Biochemist: The target is a UPF0033 domain-containing protein from Bacillota.

Target sequence: MEIKKLNCEKMACPMPVIKTKQELEGIEKGALEVTVDNKTAKENLLKLAASLEMAVELKEEENLFKITFIKTKEGSTRQSNEQELEEIKIEAQNEVVLIGSNLLGSGDEELGKILMKGFIYTLSETKPYPKKMLFINSGVKLTAENEEAIENLKKMEAEGVEILSCGTCLDFYNIKGNLAVGRVANMYDIVEALKQNPNRLAV

Starting minibinder: SRDYPRHFEPTPNITADAFRRRLDDVIRFFPRASDDDREDILFILEVMIERYRDDPHLPDGADMARDALDYLRAQ

Co-folded model of the target and the binder:
């Protein structure tokens, strides 16, 4: 028999779980080996297997984790799939994302711009969306000047994501009149959003 | 709820002794398993034969899984 393979290296949460569920739905009876490169993705995939009541084999190779899901029956993912998907949606719906820069990561500026574009795009393509997105410092350039980011953010706003940009930061860059998505917020609003929502991600 | 998944608890880089114990536990559980669970166990063992084929960390793993599968099919 042949074990199907799915490479999820360099994928941020929750994409390894989502792609694994999608691939398992396409398998009637068989096995799927999923490769990830971090402990968090490994643990999330093991949790998925447990919720689906699927047997798994785990292989660790240096900095890689390979999880082999064994699907014994065609319908086994639909029932647990909906339950697991709902848990992911609930956690992400309570999630607040703080974006403190127009660059993702500290290092090369050109690469940081590319990565931030990809980050916002990926958020807009994966449900469930976070509850709020908060933009401060140079991050307000993403809501006022970056056409691709604005397009993806508008998509999320249309589905209920609250998008807040720091007014002081918009004023500093002289781009407050360019704000194209979301609304202006003060630092009190931003701090309150962070304090009220312990499930938060800062980049 | 299924009872057999706990007999296949994931263990990274499992040792030959631990893999043997897992297979022995599965063999002991099999007579008490439902018909559906028995069918699942046999399929899982087929996957393990392929999973451990050419695995340098557990070079006897495919043969051990094959032996367990052949034993259970003969029951």
């Amino acid at each position: 028999m042949e074990i199907k393979k799915l490479n999820c290296e360099k994928m941020a949460c929750p994409m390894p779980v989502i792609k694994t569920k999608q691939e398992l739905e396409g398998i009637e009876k068989g096995a799927l080996e999923v490769t990830v490169d971090n402990k968090t993705a490994k643990e999330n995939l093991l949790k998925l297997a447990a919720s689906l009541e699927m047997a798994v084999e785990l292989k660790e190779e240096e900095n890689l984790f390979k999880i082999t899901f064994i699907k014994t029956k065609e319908g086994s993912t639909r029932q647990s799939n909906e339950q697991e998907l709902e848990e992911i949606k609930i956690e992400a719906q309570n999630e607040v994302v703080l974006i403190g820069s127009n660059l993702l990561g500290s290092g090369d500026e050109e690469l940081g711009k590319i990565l931030m574009k990809g980050f916002i795009y990926t958020l807009s393509e994966t449900k469930p969306y976070p509850k709020k997105m908060l933009f401060i410092n140079s991050g307000v350039k993403l809501t006022a000047e970056n056409e691709e980011a604005i397009e993806n953010l508008k998509k999320m706003e249309a589905e209920g994501v609250e998008i807040l940009s720091c007014g002081t930061c918009l004023d500093f860059y002289n781009i407050k009149g360019n704000l194209a998505v979301g609304r202006v917020a003060n630092m009190y609003d931003i701090v309150e959003a962070l304090k009220q929502n312990p499930n938060r991600l800062a980049v | 709820s299924r009872d057999y998944p706990r007999h296949f608890e994931p263990t990274p880089n499992i040792t030959a002794d631990a893999f043997r114990r897992r297979l022995d536990d599965v063999i002991r559980f099999f007579p008490r398993a439902s018909d559906d669970d028995r069918e699942d166990i046999l399929f899982i063992l087929e996957v393990m034969i392929e999973r451990y084929r050419d695995d340098p960390h557990l070079p006897d793993g495919a043969d051990m899984a094959r032996d367990a599968l052949d034993y259970l099919r003969a029951q």

Structural biologist: All the structures and binding effects here are computed predictions, not measurements.

Biochemist: What is the expected effect of P5Y with D35A in the binder?

Structural biologist: Probably unchanged binding, so the starting design remains our template. In helix 1, tyrosine rests against target E53, which proline only grazes, but this brings no evident gain. Position 35 makes no lasting target contact either way.

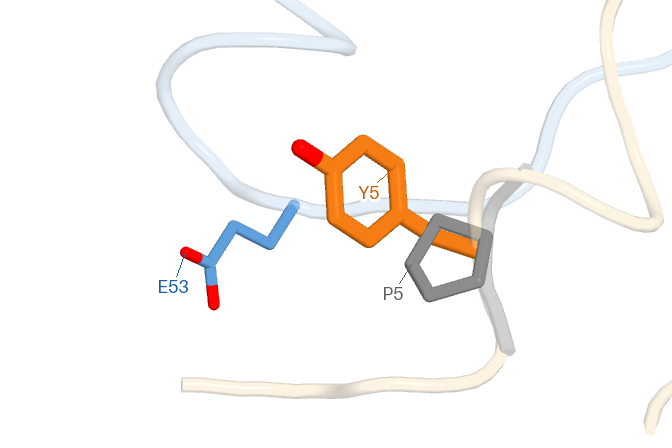
P5Y beside target E53, with the old side chain gray, the new one orange and target residues blue. Dashes in these pictures mark polar contacts in a single prediction; a bond that most other predictions lack is treated as absent in the text.

Biochemist: Does F8L with E50V improve predicted binding?

Structural biologist: No, it makes it worse, and we keep the template. The smaller leucine gives up the loop's packing against target A55 and only brushes V56. Valine, like glutamate, lies against target M1 and I3. Either change could be responsible.

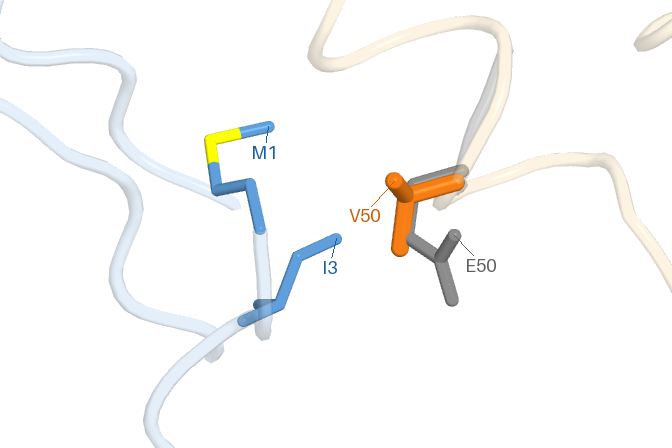
E50V with target M1 and I3.

Biochemist: Is P5Y, T11I and M48L better, worse or a tie?

Structural biologist: Better, by prediction, and it becomes the template. Y5 packs against target E53, while positions 11 and 48 keep much the same contacts. Binder N13 gains a backbone hydrogen bond to target L58, and binder R51 moves away from the like charge of target K59. Both could help, though no single change can take the credit.

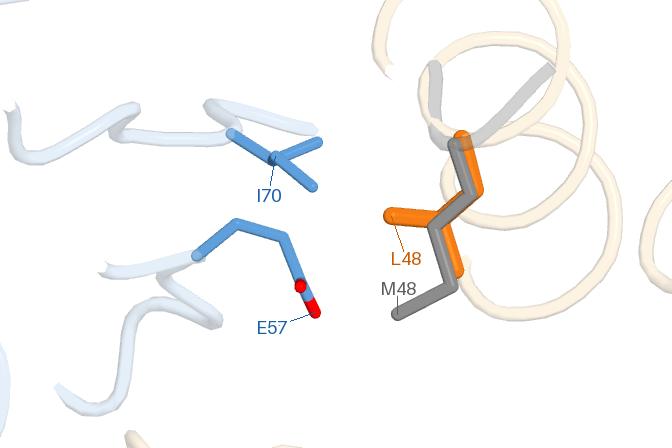
M48L with target E57 and I70.

Biochemist: What should we expect from P10I with E39F?

Structural biologist: Probably much weaker binding. Isoleucine touches the same target residues as proline, L46, V56 and L58, and position 39 stays off the target. The contacts don't explain the drop, though proline's rigidity may support the loop.

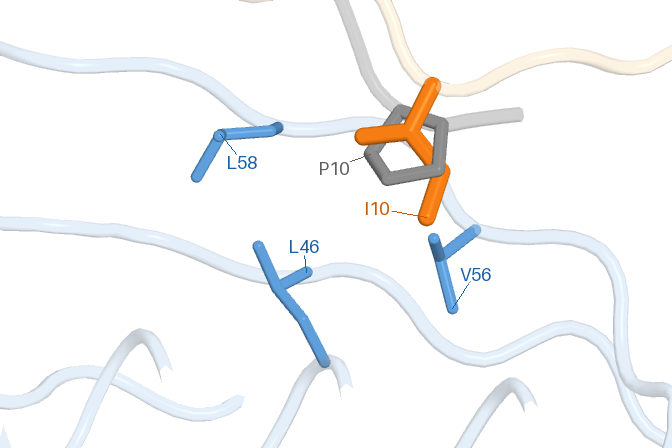
P10I with target L46, V56 and L58.

Biochemist: Does N13F with E46K help?

Structural biologist: No, predicted binding is far worse. Phenylalanine still leans on target E60, but the loop's hydrogen bonds to the backbone of target L58 and E60 disappear, which plausibly loosens it from that strand. Binder position 46 hardly reaches target M1 in either form.

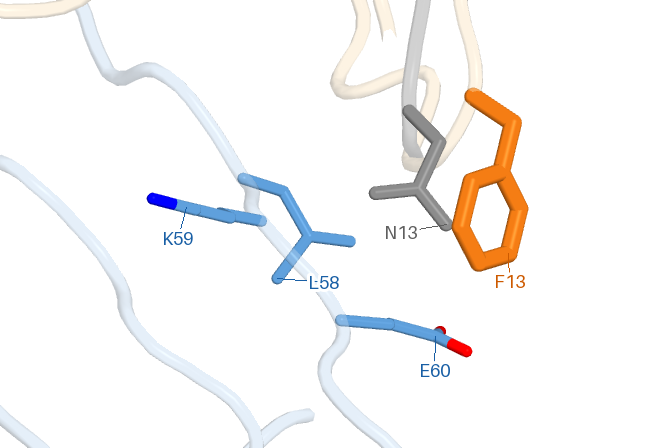
N13F with target L58, K59 and E60.

Biochemist: How would you class R2Y, F43D and I44M?

Structural biologist: Far worse in the prediction, with no reliable binding pose. In the template, R2 hydrogen-bonds to target E53, and F43 and I44 of helix 3 cover target I70 and T72, with F43 also reaching M1, K29 and G30. A charged aspartate on that largely nonpolar patch is my main suspect.

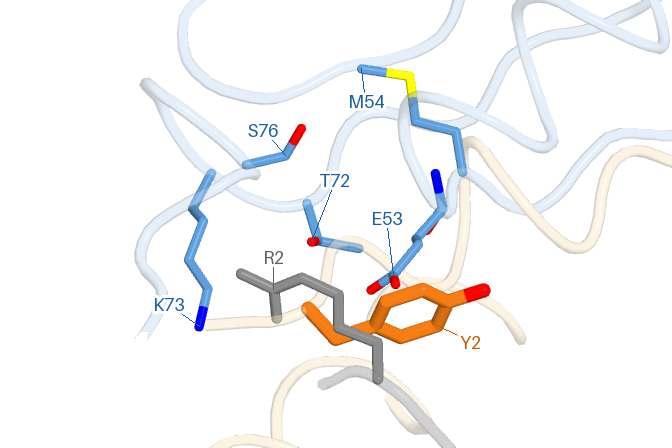
R2Y, overlaid on the earlier design's pose, with target E53, M54, T72, K73 and S76.

Biochemist: What is the likely outcome of S1D, Y4R and D40R?

Structural biologist: Probably greatly diminished binding, again without a trustworthy pose. Binder S1 and Y4 are peripheral, but D40 hydrogen-bonds to target T72 and forms a salt bridge with K73. Arginine there would presumably turn attraction into repulsion.

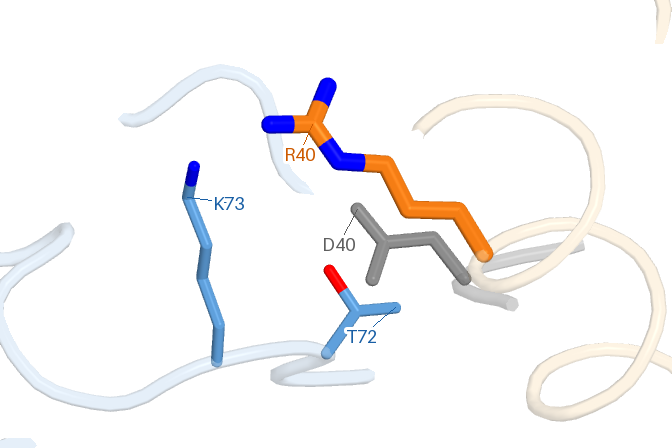
D40R with target T72 and K73.

Biochemist: Is R2N with N13D an improvement?

Structural biologist: No, binding is predicted to weaken. Position 2 loses its hydrogen bond to target E53, and position 13 loses those to target L58 and E60. Aspartate may also be unwelcome beside the acidic E60.

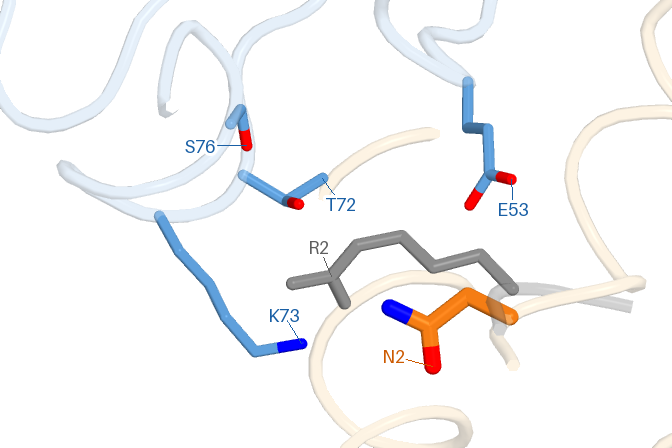
R2N with target E53, T72, K73 and S76.

Biochemist: Better, worse or tied for P10L, I11R and R51P?

Structural biologist: Predicted to be far worse, and the binder has no dependable placement. In the template, P10 sits on target L46, V56 and L58, I11 skims L58, and R51 lies against K59. Proline at 51 could distort helix 3, while the other changes may unsettle the loop.

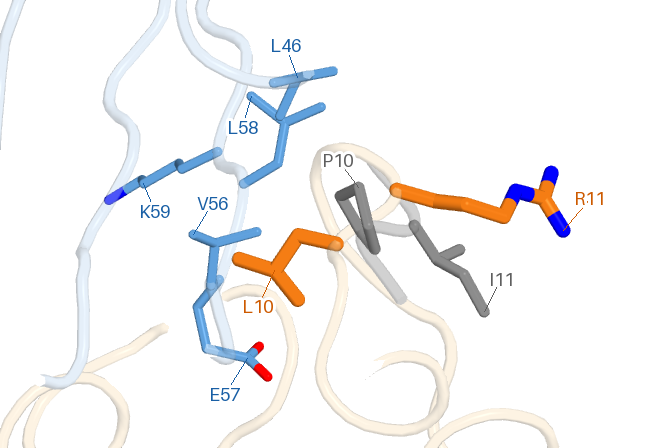
P10L and I11R, superimposed on the earlier design's pose, with target L46, V56, E57, L58 and K59.

Biochemist: What do you expect of Y5I with F8L?

Structural biologist: Probably improved binding, and this is the new template. Isoleucine keeps the contact with target E53 and adds M54, a suitable partner for an aliphatic side chain. Leucine makes less contact with target A55 than phenylalanine does. F8L also appears in a weaker mutant, so I lean toward I5, or the pairing, as the cause.

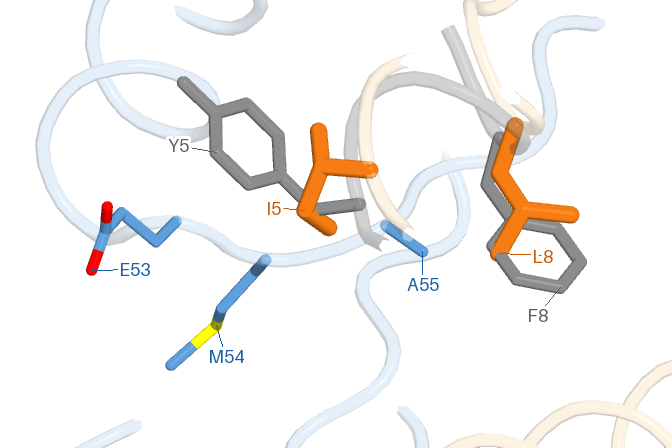
Y5I and F8L with target E53, M54 and A55.

Biochemist: Do D3A and I5Y strengthen binding?

Structural biologist: No, they are expected to weaken it greatly. Tyrosine lands on target A55, leaving E53 and M54. Binder R2 loses its hydrogen bond to target E53, and binder R22 its salt bridge to target E57. Position 3 has no steady contact, so the bulky ring may be displacing this region.

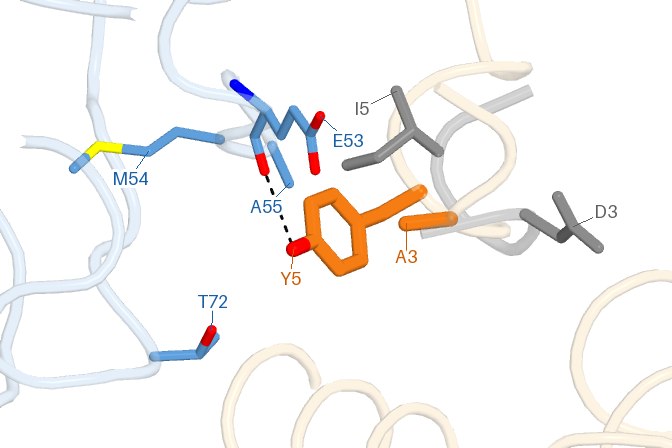
I5Y and D3A with target E53, M54, A55 and T72.

Biochemist: Where does L8P with E39D fall?

Structural biologist: Far below the template in predicted binding. Proline loses leucine's light touch on target A55 and V56, and binder R2 and I5 lose their hydrogen bond and packing, respectively, with target E53. Position 39 remains out of contact, so I suspect proline reshapes the loop.

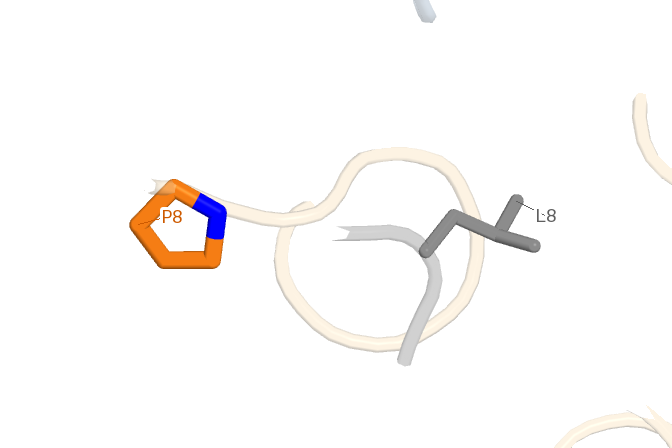
L8P, with the old binder laid onto the new pose and no target residue near enough to draw.

Biochemist: What is the forecast for D36E with D40E?

Structural biologist: Probably much poorer binding. Both glutamates keep their salt bridges to target K73, but position 40 loses its hydrogen bond to target T72. Charge alone seems insufficient here, and the shorter aspartate may fit better.

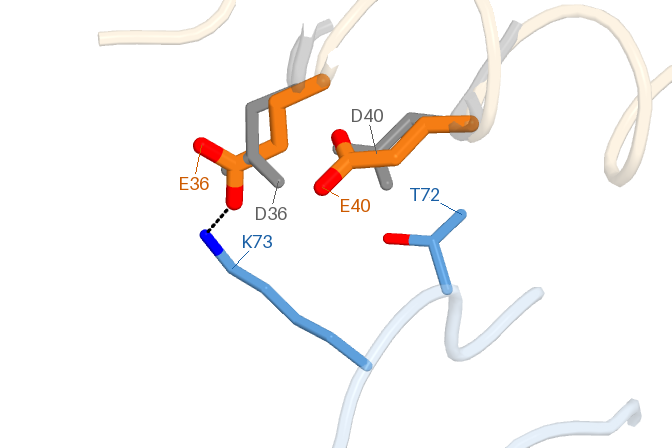
D40E and D36E with target T72 and K73.

Biochemist: Does H57E with R66Q improve binding?

Structural biologist: Yes, in the prediction, so we carry both forward. Binder H57 only grazes target K59, neither new residue contacts the target steadily, and binder R51 stops packing on K59. The contacts don't account for the gain, though a more negative binder might suit that lysine.

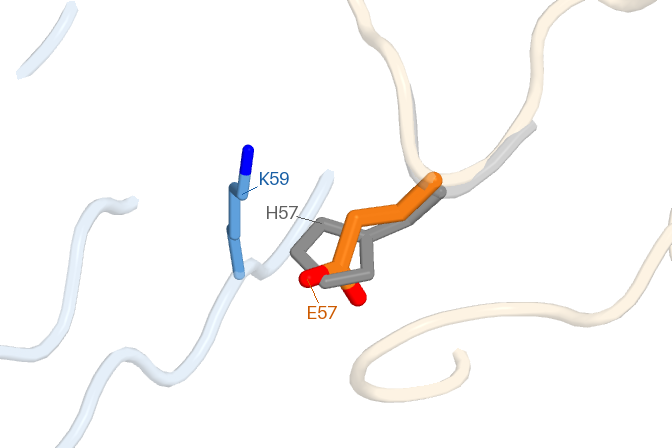
Binder H57E near target K59.

Biochemist: Is I5Y with R28A a win, a loss or a tie?

Structural biologist: A large predicted loss. Isoleucine spans target E53, M54 and A55, whereas tyrosine engages only E53, albeit with a backbone hydrogen bond. Binder R2 again loses its own bond to E53. Position 28 is off the interface, and two poor mutants sharing I5Y point toward the tyrosine.

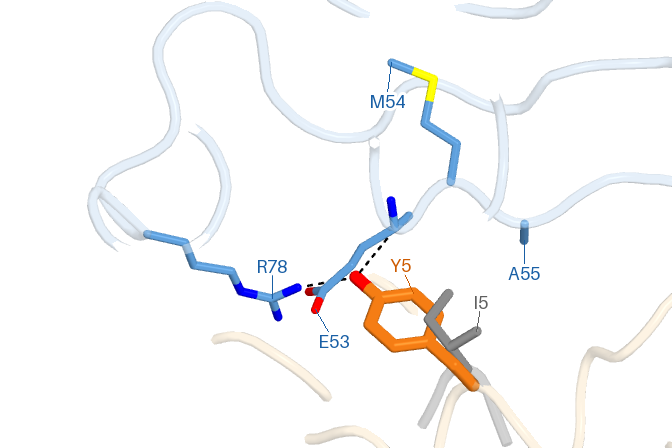
I5Y with target E53, M54, A55 and R78.

Biochemist: What should N13H, E50Q and R51K do?

Structural biologist: Probably reduce binding sharply. Lysine gains a salt bridge to target E33 and a hydrogen bond to T68. However, histidine loses the backbone bond to target L58, though it still bonds to E60, and glutamine loses target M1. Binder I5 and L8 also leave target A55. The losses apparently outweigh the gains.

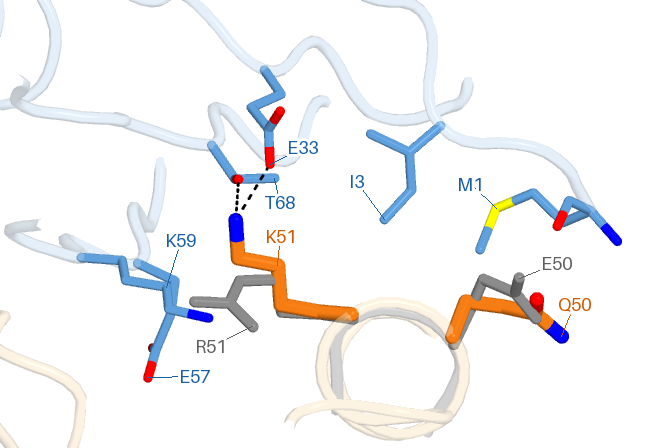
R51K and E50Q with target M1, I3, E33, E57, K59 and T68.

Biochemist: Is binding helped by P12L with D55H?

Structural biologist: No, it is modelled as far worse. Leucine adds target K59 to proline's contacts with L58 and E60, but binder N13 stops packing on E60. Histidine trades the salt bridge from binder D55 to target K59 for a hydrogen bond. Lost loop rigidity or lost charge pairing could each explain it.

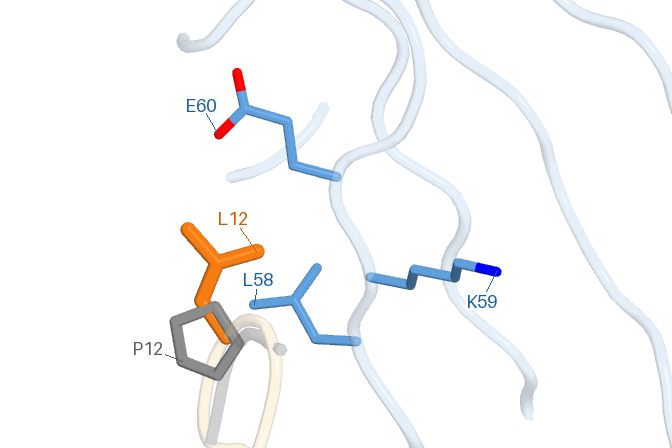
P12L with target L58, K59 and E60.

Biochemist: How do R2Q, P12E and V47I rate?

Structural biologist: Worse, by prediction. Glutamine loses the hydrogen bond to target E53. Glutamate finds a salt bridge with target K42, but neighboring binder N13 loses its bonds to target L58 and E60. Isoleucine keeps valine's contacts with target M1, A31 and I70, so the other two changes look likelier culprits.

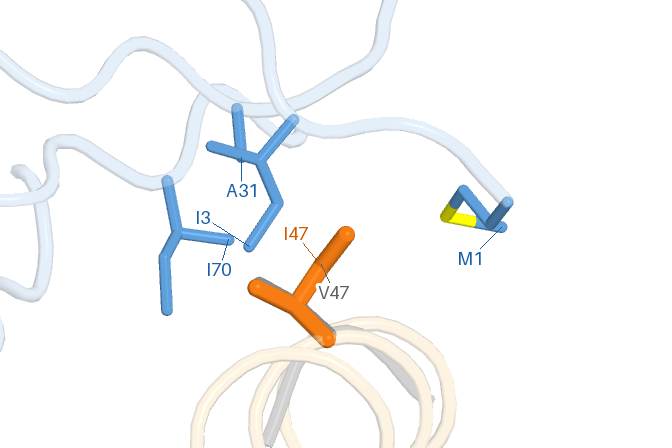
V47I with target M1, I3, A31 and I70.

Biochemist: Which design is best overall?

Structural biologist: The template carrying P5I, F8L, T11I, M48L, H57E and R66Q. It is predicted to bind far better than the start, with a confidently modelled interface.

Final sequence: SRDYIRHLEPIPNITADAFRRRLDDVIRFFPRASDDDREDILFILEVLIERYRDDPELPDGADMAQDALDYLRAQ

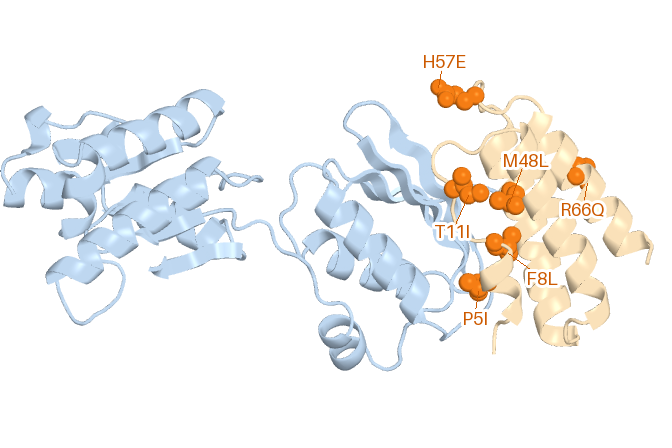
The final complex, with the target pale blue, the binder pale orange and side chains that differ from the start as orange spheres.

Biochemist: So what does this target want from a binder?

Structural biologist: The predictions favor a nonpolar face on helix 3, with F43, I44 and V47 covering the patch around target I70. Short acids at binder 36 and 40 meet target K73, with D40 also bonding to T72. Binder R22, L48 and Y52 gather around target E57, and D55 pairs with target K59.

Along target residues 53 to 60, they favor R2 for hydrogen bonding, aliphatic side chains at 5 and 8, prolines at 10 and 12, and N13 bonded to the strand's backbone.

They disfavor charge at binder 43, longer or positive side chains at 40, tyrosine at 5 alongside L8, proline at 8 or 51, and replacing N13. Since the changes come in groups, these preferences are inferences, but new salt bridges elsewhere do not appear to repay a disturbed loop.